Interviewer: The target is an archaeal methyltransferase type 11 domain-containing protein: MSKLEIGSGNKPKEGYLHFDIRNNVNADVVGDAKNLPFKDEEFSEVYSRFFLEHLFRKDAKIALREMYRVLKKEGTLEIIVPNIACFCKLFLNESGQKKEWALNKIYGFENYAEDHHYFGYDEETLKNFLIETGFREIERVKTEEQYLYLRAIK

The starting nanobody, numbered sequentially along the chain, is: QVQLQESGGGLVQPGGSLRLSCAASGLTISNAILSWYRQAPGKERELVATTSDPRDYTQYADSVKGRFTISRDNAKNTVSLQMNSLKPEDTAVYYCNLIYLGSGRWSKYWGQGTQVTVSS

Predicted structure:
């Protein structure tokens, strides 16, 4: 029951094969999630945390199709991204450092080239992307409002 | 025991060619993801090329596209890297990497590395 983590960064999930575009994060396989080097229906689980928001809209949809392709039937996707609706509210309602922090969560931090966000998600937008890809039984795992943690079934 | 043994490195002038080979023993490469990585002194190890049997997958780093060709021979259990139009910036230790995906498991293996030096 092989499990895939996409965008492992420096906090890889134990028990998962780690895939990342970055050479310097100790990934097991380095590559572009728009074209995964795995068989159709190879994995029982795909996990992606704070990854999809770093892709342009078109590329994010291509990456989701690849996550779907490599999942077994009845396999699960767990995906976590910042909730842009939450940070937009904070940006509008706060001032000073809190307003600046909200802006950084919308656009990403500028500490590394890979920190930039190229698309933002609220729950409806992410669910629609998953439905369009072919996922079903899409549910939000109850977490802090700041993050969208969705689980979906192939 | 699984082992990867690289060969084909050496000293070559700019514009020259080399062919690296990586022989695998202890498992069959037909279900493996095979990559070449390189590491220059003082730099991080970086991907050069990857091949995988599903979908006849190949991927190249931008810096080597059009100059390098990865290929595999499942019958000989080898993966090769043909390196043409070599430049001084290609100087590095080149490593063969294998990710084997078995039924519900995976494993990762590295070769010892082979030195490629491109110098006038």
């Amino acid at each position: 029951m092989s499990k895939l983590e996409i965008g492992s960064g420096n906090k890889p999930k134990e028990g998962y094969l780690h895939f990342d575009i970055r050479n310097n994060v100790n990934a097991d396989v380095v590559g572009d999630a728009k074209n995964l080097p795995f068989k159709d229906e190879e994995f029982s689980e795909v996990y992606s945390r704070f990854f999809l928001e770093h892709l342009f809209r078109k590329d994010a949809k291509i990456a989701l199709r690849e996550m779907y392709r490599v999942l077994k039937k009845e396999g699960t996707l767990e995906i976590i991204v910042p909730n842009i609706a939450c940070f937009c509210k904070l940006f509008l309602n706060e001032s000073g450092q809190k307003k600046e922090w909200a802006l950084n969560k919308i656009y990403g931090f500028e500490n590394y080239a890979e920190d930039h966000h190229y698309f933002g998600y609220d729950e409806e937008t992410l669910k629609n992307f998953l439905i369009e890809t072919g996922f079903r039984e899409i549910e939000r795992v109850k977490t802090e409002e700041q993050y969208l943690y969705l689980r979906a079934i192939k | 025991q699984v082992q990867l043994q690289e060969s084909g490195g050496g000293l070559v002038q700019p514009g020259g060619s080399l062919r690296l080979s990586c022989a695998a023993s202890g498992l069959t490469i037909s279900n493996a993801i095979l990559s070449w990585y390189r590491q220059a002194p003082g730099k991080e190890r970086e991907l050069v090329a990857t091949t995988s049997d599903p979908r006849d997958y190949t991927q190249y780093a931008d810096s080597v596209k059009g100059r390098f060709t990865i290929s595999r021979d499942n019958a000989k259990n080898t993966v090769s890297l043909q390196m043409n139009s070599l430049k001084p910036e290609d100087t590095a230790v080149y490593y063969c990497n294998l990710i084997y995906l078995g039924s519900g498991r995976w494993s990762k293996y590295w070769g010892q590395g082979t030195q490629v030096t491109v110098s006038s």

Designer: Every structure and outcome here comes from computation, with nothing measured in an assay.

Interviewer: What does I33N do in the binder's CDR1?

Designer: Predicted affinity is far lower, so the starting design stays the incumbent. Isoleucine lies against target P37 and F38, whereas the mutant cannot be placed reliably. A polar amide is probably a poor partner for those nonpolar rings.

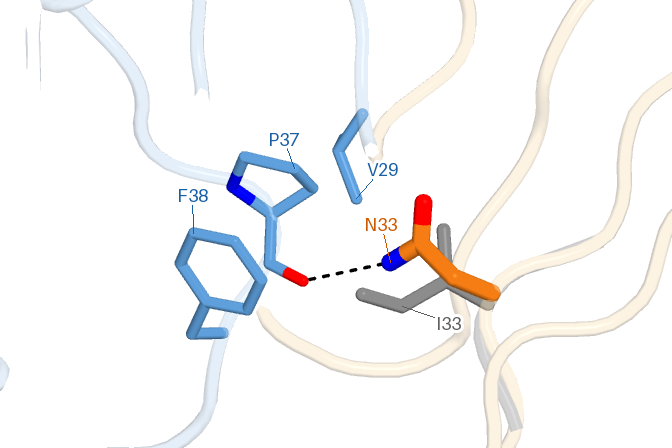
I33N beside target V29, P37 and F38, with the old side chain gray, the new one orange and target residues blue. These views use one predicted model apiece and draw its polar contacts as dashes; the description keeps to bonds found in a majority of the models.

Interviewer: And Y57P, in CDR2?

Designer: It underperforms badly in silico and is dropped. The tyrosine covers target N35, L36 and P37 and hydrogen-bonds to the N35 backbone. With proline, no dependable complex emerges. It removes the aromatic surface and constrains the loop's backbone, and either could be responsible.

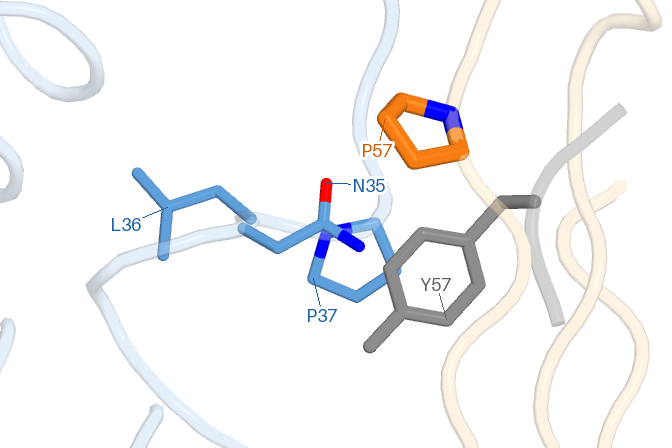
Y57P with target N35, L36 and P37.

Interviewer: How about D53Y, in the same loop?

Designer: That scores above the starting design and becomes the incumbent. Neither side chain touches the target consistently, and binder R55 even loses its salt bridge to target E66, so the contacts don't explain the gain.

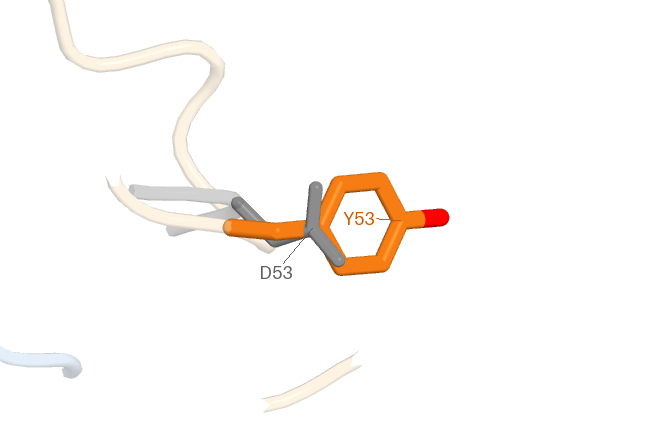
D53Y, with no target residue near enough to draw.

Interviewer: Next door, what comes of P54R?

Designer: The calculation favors it, and it is carried forward. Proline rested against target K39. Arginine hydrogen-bonds to target N35 and the L36 backbone, lies along P37, F38 and R69, and forms a salt bridge with E66. Its long stem and charged tip seem to suit this mixed surface, despite the like charge of R69 nearby. Binder Y53 now reaches target F38 and E42 too, while binder L101 loses touch with E42.

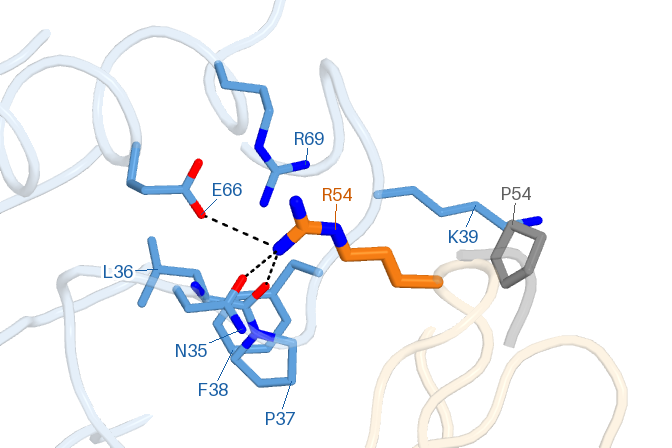
P54R among target N35, L36, P37, F38, K39, E66 and R69.

Interviewer: What about T58I in CDR2 together with three CDR3 mutations, making T58I/I99V/Y100R/L101K?

Designer: Predicted affinity is higher, and all four join the incumbent. Binder L101 lay against target F38; the lysine instead forms a salt bridge with E42 and a hydrogen bond with S2, though it sits near the target's positive K72. Binder V99 settles against target V29, which isoleucine only grazed. Positions 58 and 100 make no lasting contact before or after.

Elsewhere, binder I33 picks up target V29, and binder W106 gives up target D28 while gaining S2 and F38. The new charge pair is a plausible contributor, but no single mutation can be credited.

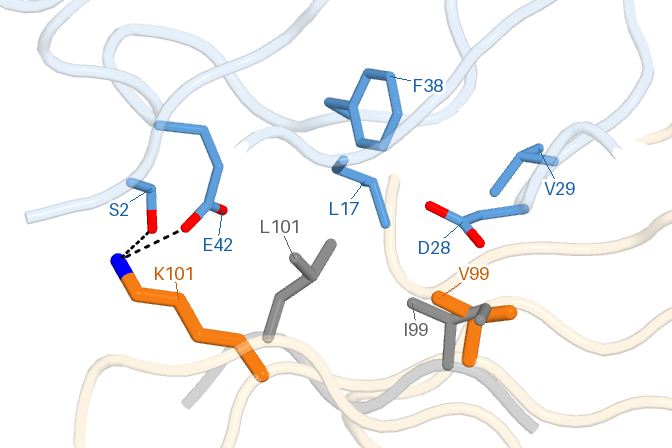
L101K and I99V with target S2, L17, D28, V29, F38 and E42.

Interviewer: Back in CDR2, how does Y53I fare?

Designer: It scores below the incumbent, so tyrosine stays. In this background Y53 leans on target F38 and K39 and hydrogen-bonds to E42. Isoleucine keeps only K39, presumably because it is shorter and has no hydroxyl to offer the carboxylate.

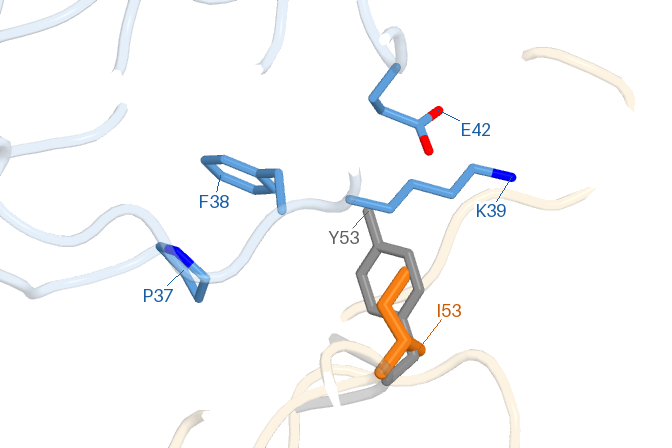
Y53I near target P37, F38, K39 and E42.

Interviewer: What happens with I33L/Y53R/Y57N/N97S, spread over all three CDRs?

Designer: The set is strongly disfavored by the calculation and discarded. There is no trustworthy binding arrangement from which to read new contacts. Binder I33, Y53 and Y57 together covered the target from N35 to K39, while binder N97 only brushed target D28. Disturbing so much of that cover may be the cause, but the mutations cannot be separated.

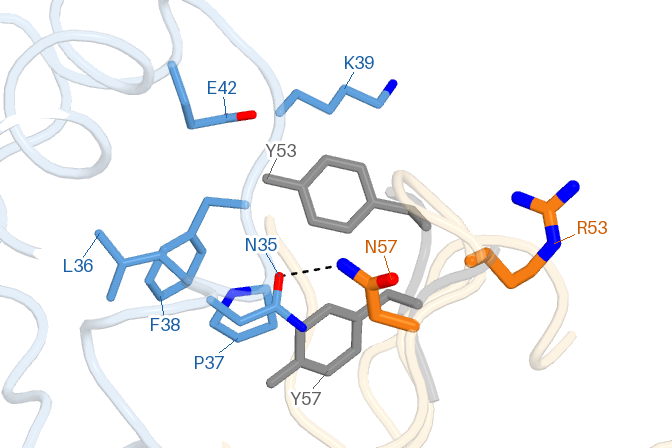
Y53R and Y57N with target N35, L36, P37, F38, K39 and E42.

Interviewer: And Y57F alone?

Designer: Predicted affinity is about the same, and the incumbent keeps its tyrosine. Phenylalanine still covers target N35, L36 and P37, but lacks the hydrogen bond to the N35 backbone. Framework E46 of the binder also slips off target N23. Taken with the proline result, this suggests that the ring matters more than its hydroxyl.

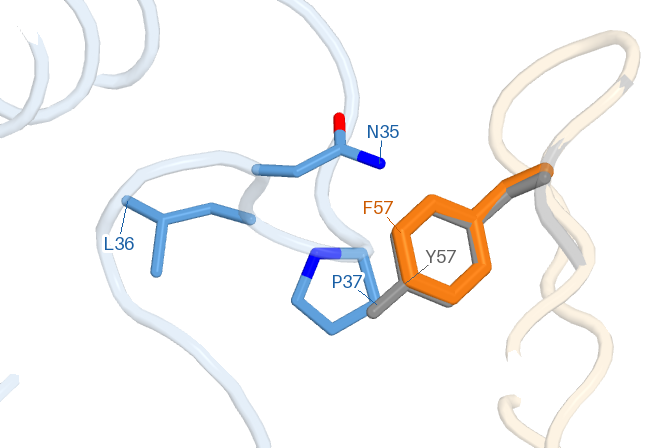
Y57F alongside target N35, L36 and P37.

Interviewer: What does G104S do in CDR3?

Designer: It scores level with the incumbent and is not adopted. Glycine skims target M1 and S2, and serine skims only M1. The position appears peripheral enough to accept a small side chain without profiting from it.

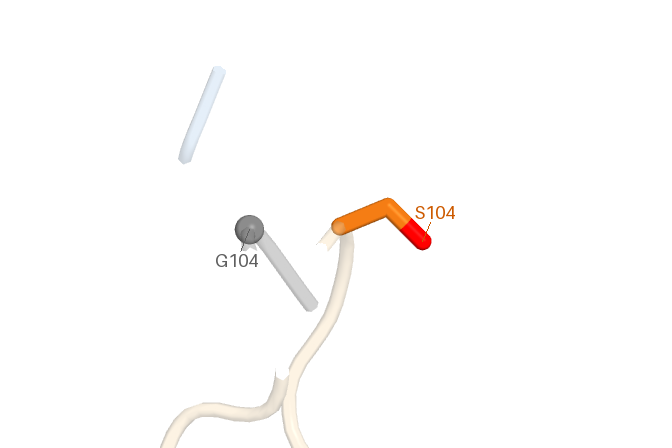
G104S, with no target residue within drawing range.

Interviewer: How does K101R compare?

Designer: The calculation has no real preference, so lysine remains. Arginine preserves the salt bridge to target E42 and the proximity to K72, but loses the hydrogen bond to S2. Either positive side chain seems to serve, and that hydrogen bond looks dispensable.

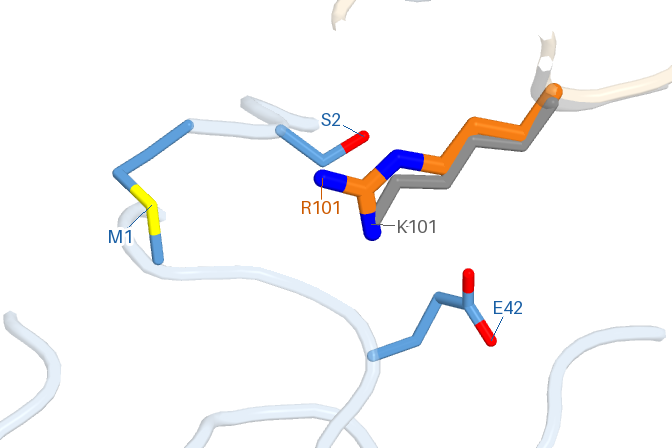
K101R with target M1, S2 and E42.

Interviewer: What about N97Y, at the base of CDR3?

Designer: It performs much like the incumbent in silico and is left out. Where asparagine hardly reached target D28, tyrosine presses against it and hydrogen-bonds to its backbone. However, binder I33 loses target V29, and binder E44 and E46 lose target N24 and N23. The gains and losses may cancel.

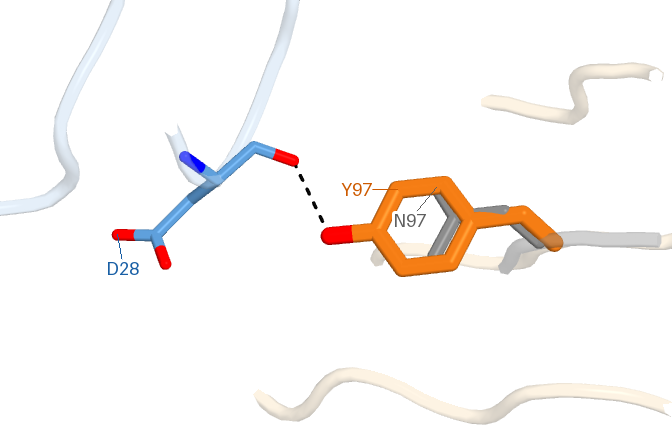
N97Y next to target D28.

Interviewer: Suppose the mutant is I33G/Y57F/K101I/G104E?

Designer: It scores far below the incumbent, which stands. The complex is too uncertain to assign contacts. Glycine removes the side chain that met target V29, P37 and F38, isoleucine cannot pair with target E42, and glutamate adds a charge where the binder passed target M1 and S2. Y57F was harmless alone, so suspicion falls on the other three or on the combination.

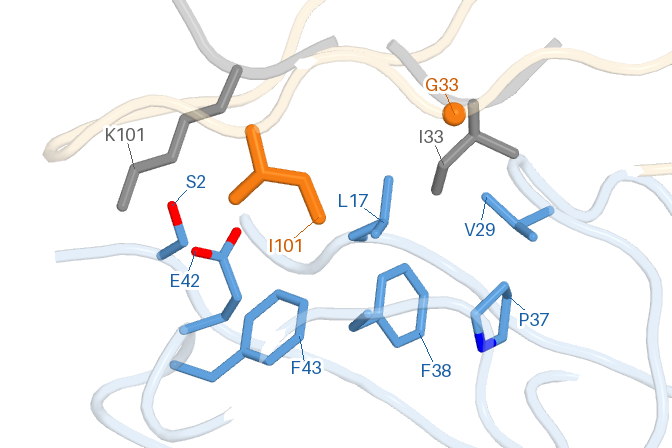
K101I and I33G with target S2, L17, V29, P37, F38, E42 and F43.

Interviewer: What if R54P restores the original proline?

Designer: Predicted affinity is lower, and arginine is retained. Proline touches target F38 and K39, but the hydrogen bonds to N35 and L36 and the salt bridge to E66 are gone. Binder Y53 also loses target F38, and binder W106 its bond to target S2. Arginine thus comes out ahead in both backgrounds, probably through that polar network and some support for its neighbor.

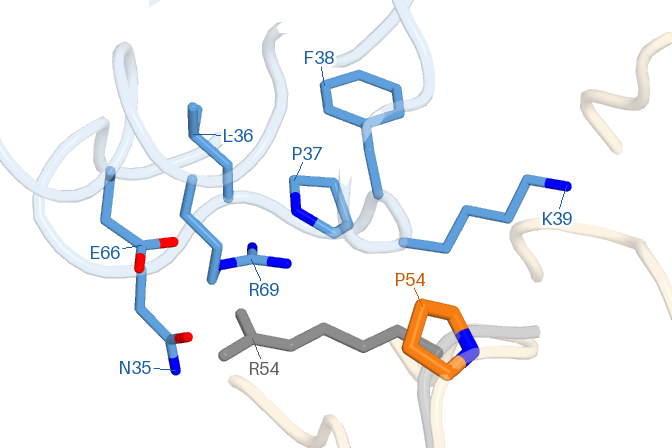
R54P among target N35, L36, P37, F38, K39, E66 and R69.

Interviewer: How does I33V/T50V/S52T/Y57R turn out?

Designer: It underperforms by a wide margin in silico and is set aside. Binder V33 keeps target P37 and F38 but loses V29. Binder V50 meets target P37, where threonine had grazed V30. Binder T52 still touches P37 but lacks serine's hydrogen bond to its backbone.

Binder R57 leaves the tyrosine's seat on L36 and P37, hydrogen-bonds to target N35 and pairs with E66, close to R69. Binder Q59 gains bonds to the backbone of target D32 and N35, yet binder R54 loses its hold on N35, L36 and P37. The two arginines may compete for one site, though nothing isolates that. New polar contacts need not make up for those they displace.

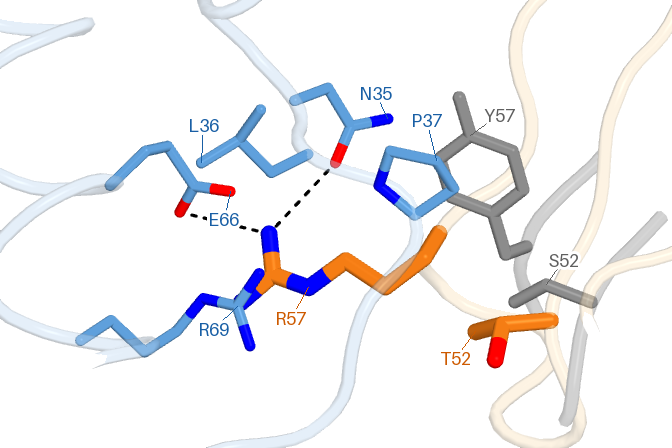
Y57R and S52T with target N35, L36, P37, E66 and R69.

Interviewer: And S52A/Y53F/Y57F/G104S?

Designer: The calculation disfavors it heavily, leaving the incumbent in place. No credible docking is found. The three CDR2 mutations each strip a hydroxyl, from residues that bonded to the target's P37 backbone, E42 and N35 backbone respectively. Y57F and G104S were each neutral alone, which points toward S52A, Y53F or a cumulative loss.

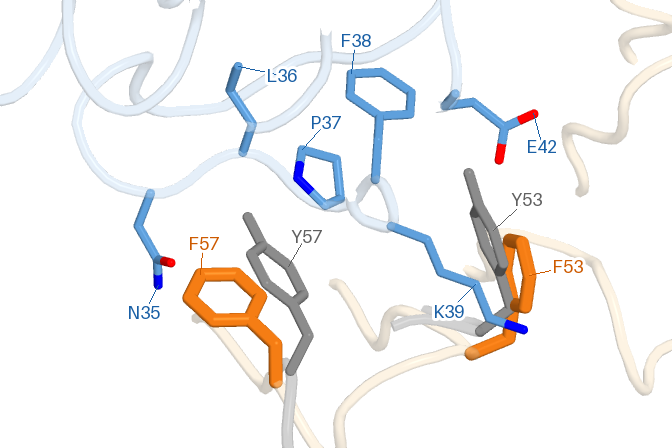
Y57F and Y53F, laid onto the earlier design's pose, with target N35, L36, P37, F38, K39 and E42.

Interviewer: What is the result for I33V/S52T/Y53F/N97M?

Designer: Predicted affinity is much lower, so none is kept. Binder V33 loses target P37 and F38 and only just reaches V29. Binder T52 and F53 hold their nonpolar contacts but lack the hydrogen bonds to the target's P37 backbone and E42. Binder M97, like asparagine, merely brushes target D28.

Binder K108 gains a bond to the target's A27 backbone, but framework Y37, E44 and E46 come away from target V30, N24 and N23. Individually conservative substitutions seem to loosen the interface together, though the blame cannot be apportioned.

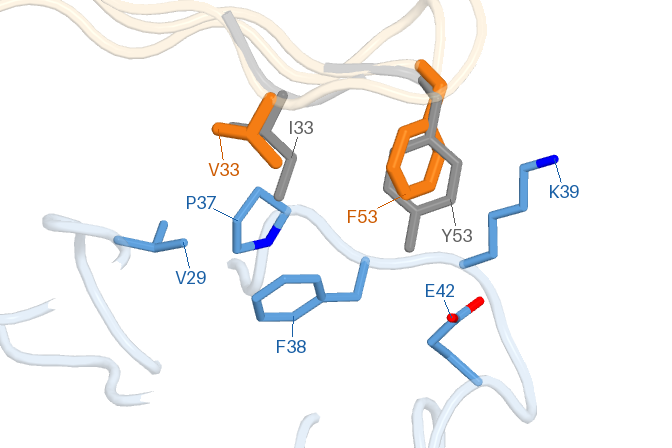
Y53F and I33V with target V29, P37, F38, K39 and E42.

Interviewer: In CDR3, what does W106D do?

Designer: That mutant scores far below the incumbent and is rejected. Tryptophan lies against target L17, F38, E42 and F43 and hydrogen-bonds to S2. Aspartate holds no stable contact, and the binder shifts, with framework Y37 losing target V30 and framework E46 and L47 losing target N23. The large indole probably anchors the binder in a mostly hydrophobic patch, where a small acid fits poorly and could be repelled by E42.

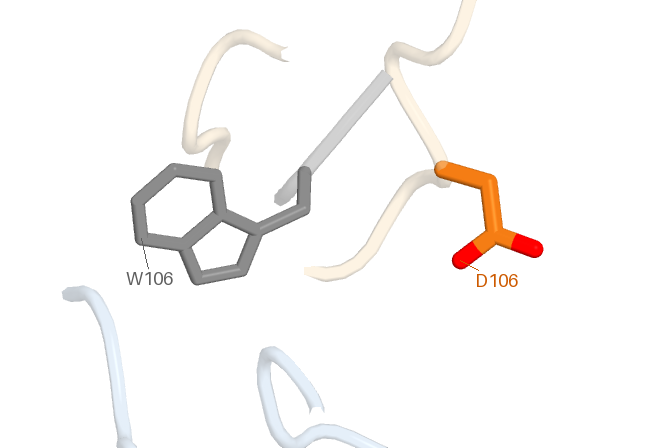
W106D, with the old binder laid onto the new pose and no target residue near enough to draw.

Interviewer: And V99F, in the same loop?

Designer: It underperforms in silico, so valine stays. Phenylalanine touches target L17 and D28 as well as V29, but binder I33 loses its own contact with V29. The ring may crowd the space, so touching more of the target need not mean a better fit.

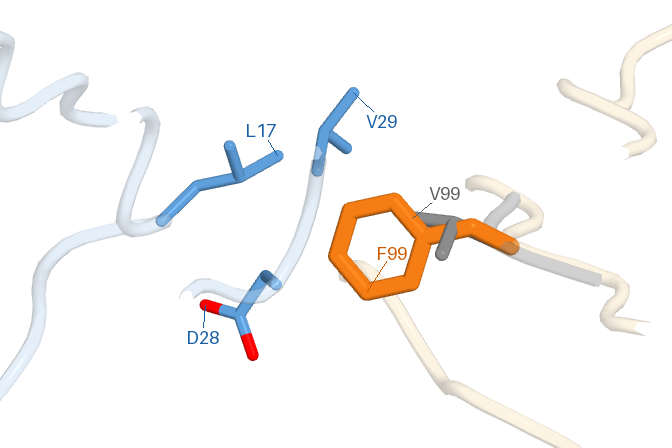
V99F with target L17, D28 and V29.

Interviewer: Which design comes out best overall?

Designer: The incumbent carrying D53Y/P54R/T58I/I99V/Y100R/L101K. It scores far above the starting design, with a confidently predicted interface. Its sequence is: QVQLQESGGGLVQPGGSLRLSCAASGLTISNAILSWYRQAPGKERELVATTSYRRDYIQYADSVKGRFTISRDNAKNTVSLQMNSLKPEDTAVYYCNLVRKGSGRWSKYWGQGTQVTVSS

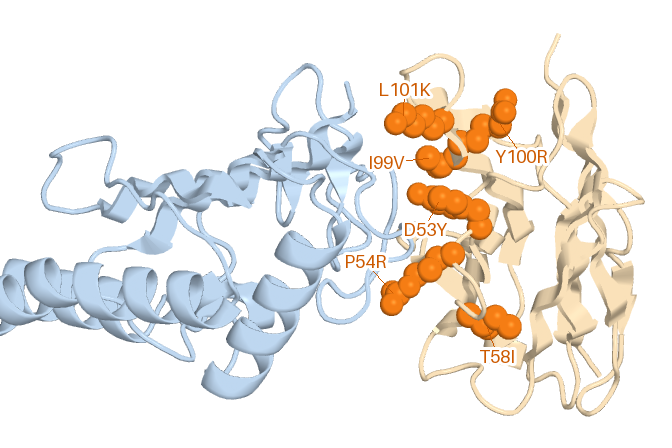
The whole final complex, with the target pale blue, the binder pale orange and side chains that differ from the start as orange spheres.

Interviewer: What does this target want from a binder?

Designer: The predictions favor nonpolar cover over target V29, P37 and F38, from isoleucine at binder 33, and tryptophan at 106 against target L17, F38 and F43. They favor an aromatic ring at binder 57, along target N35 to P37, and a compact residue such as valine at 99.

Around that core they favor arginine at binder 54, reaching target N35, L36 and E66, and tyrosine at 53, reaching target F38 and E42. Lysine and arginine do equally well at 101, opposite E42. Serine at 52 looks worth keeping for its bond to the target's P37 backbone, although it was only changed in combinations. The framework contacts with target N23, N24 and V30 and binder K108's salt bridge to target D28 complete the modelled interface, while binder 97 and 104 show some tolerance.

The calculations argue against asparagine at binder 33, isoleucine at 53, proline at 54 or 57, a bulky ring at 99 and a small acid at 106. They also caution against giving up several CDR2 hydrogen bonds at once, or adding contacts that displace those already holding the target.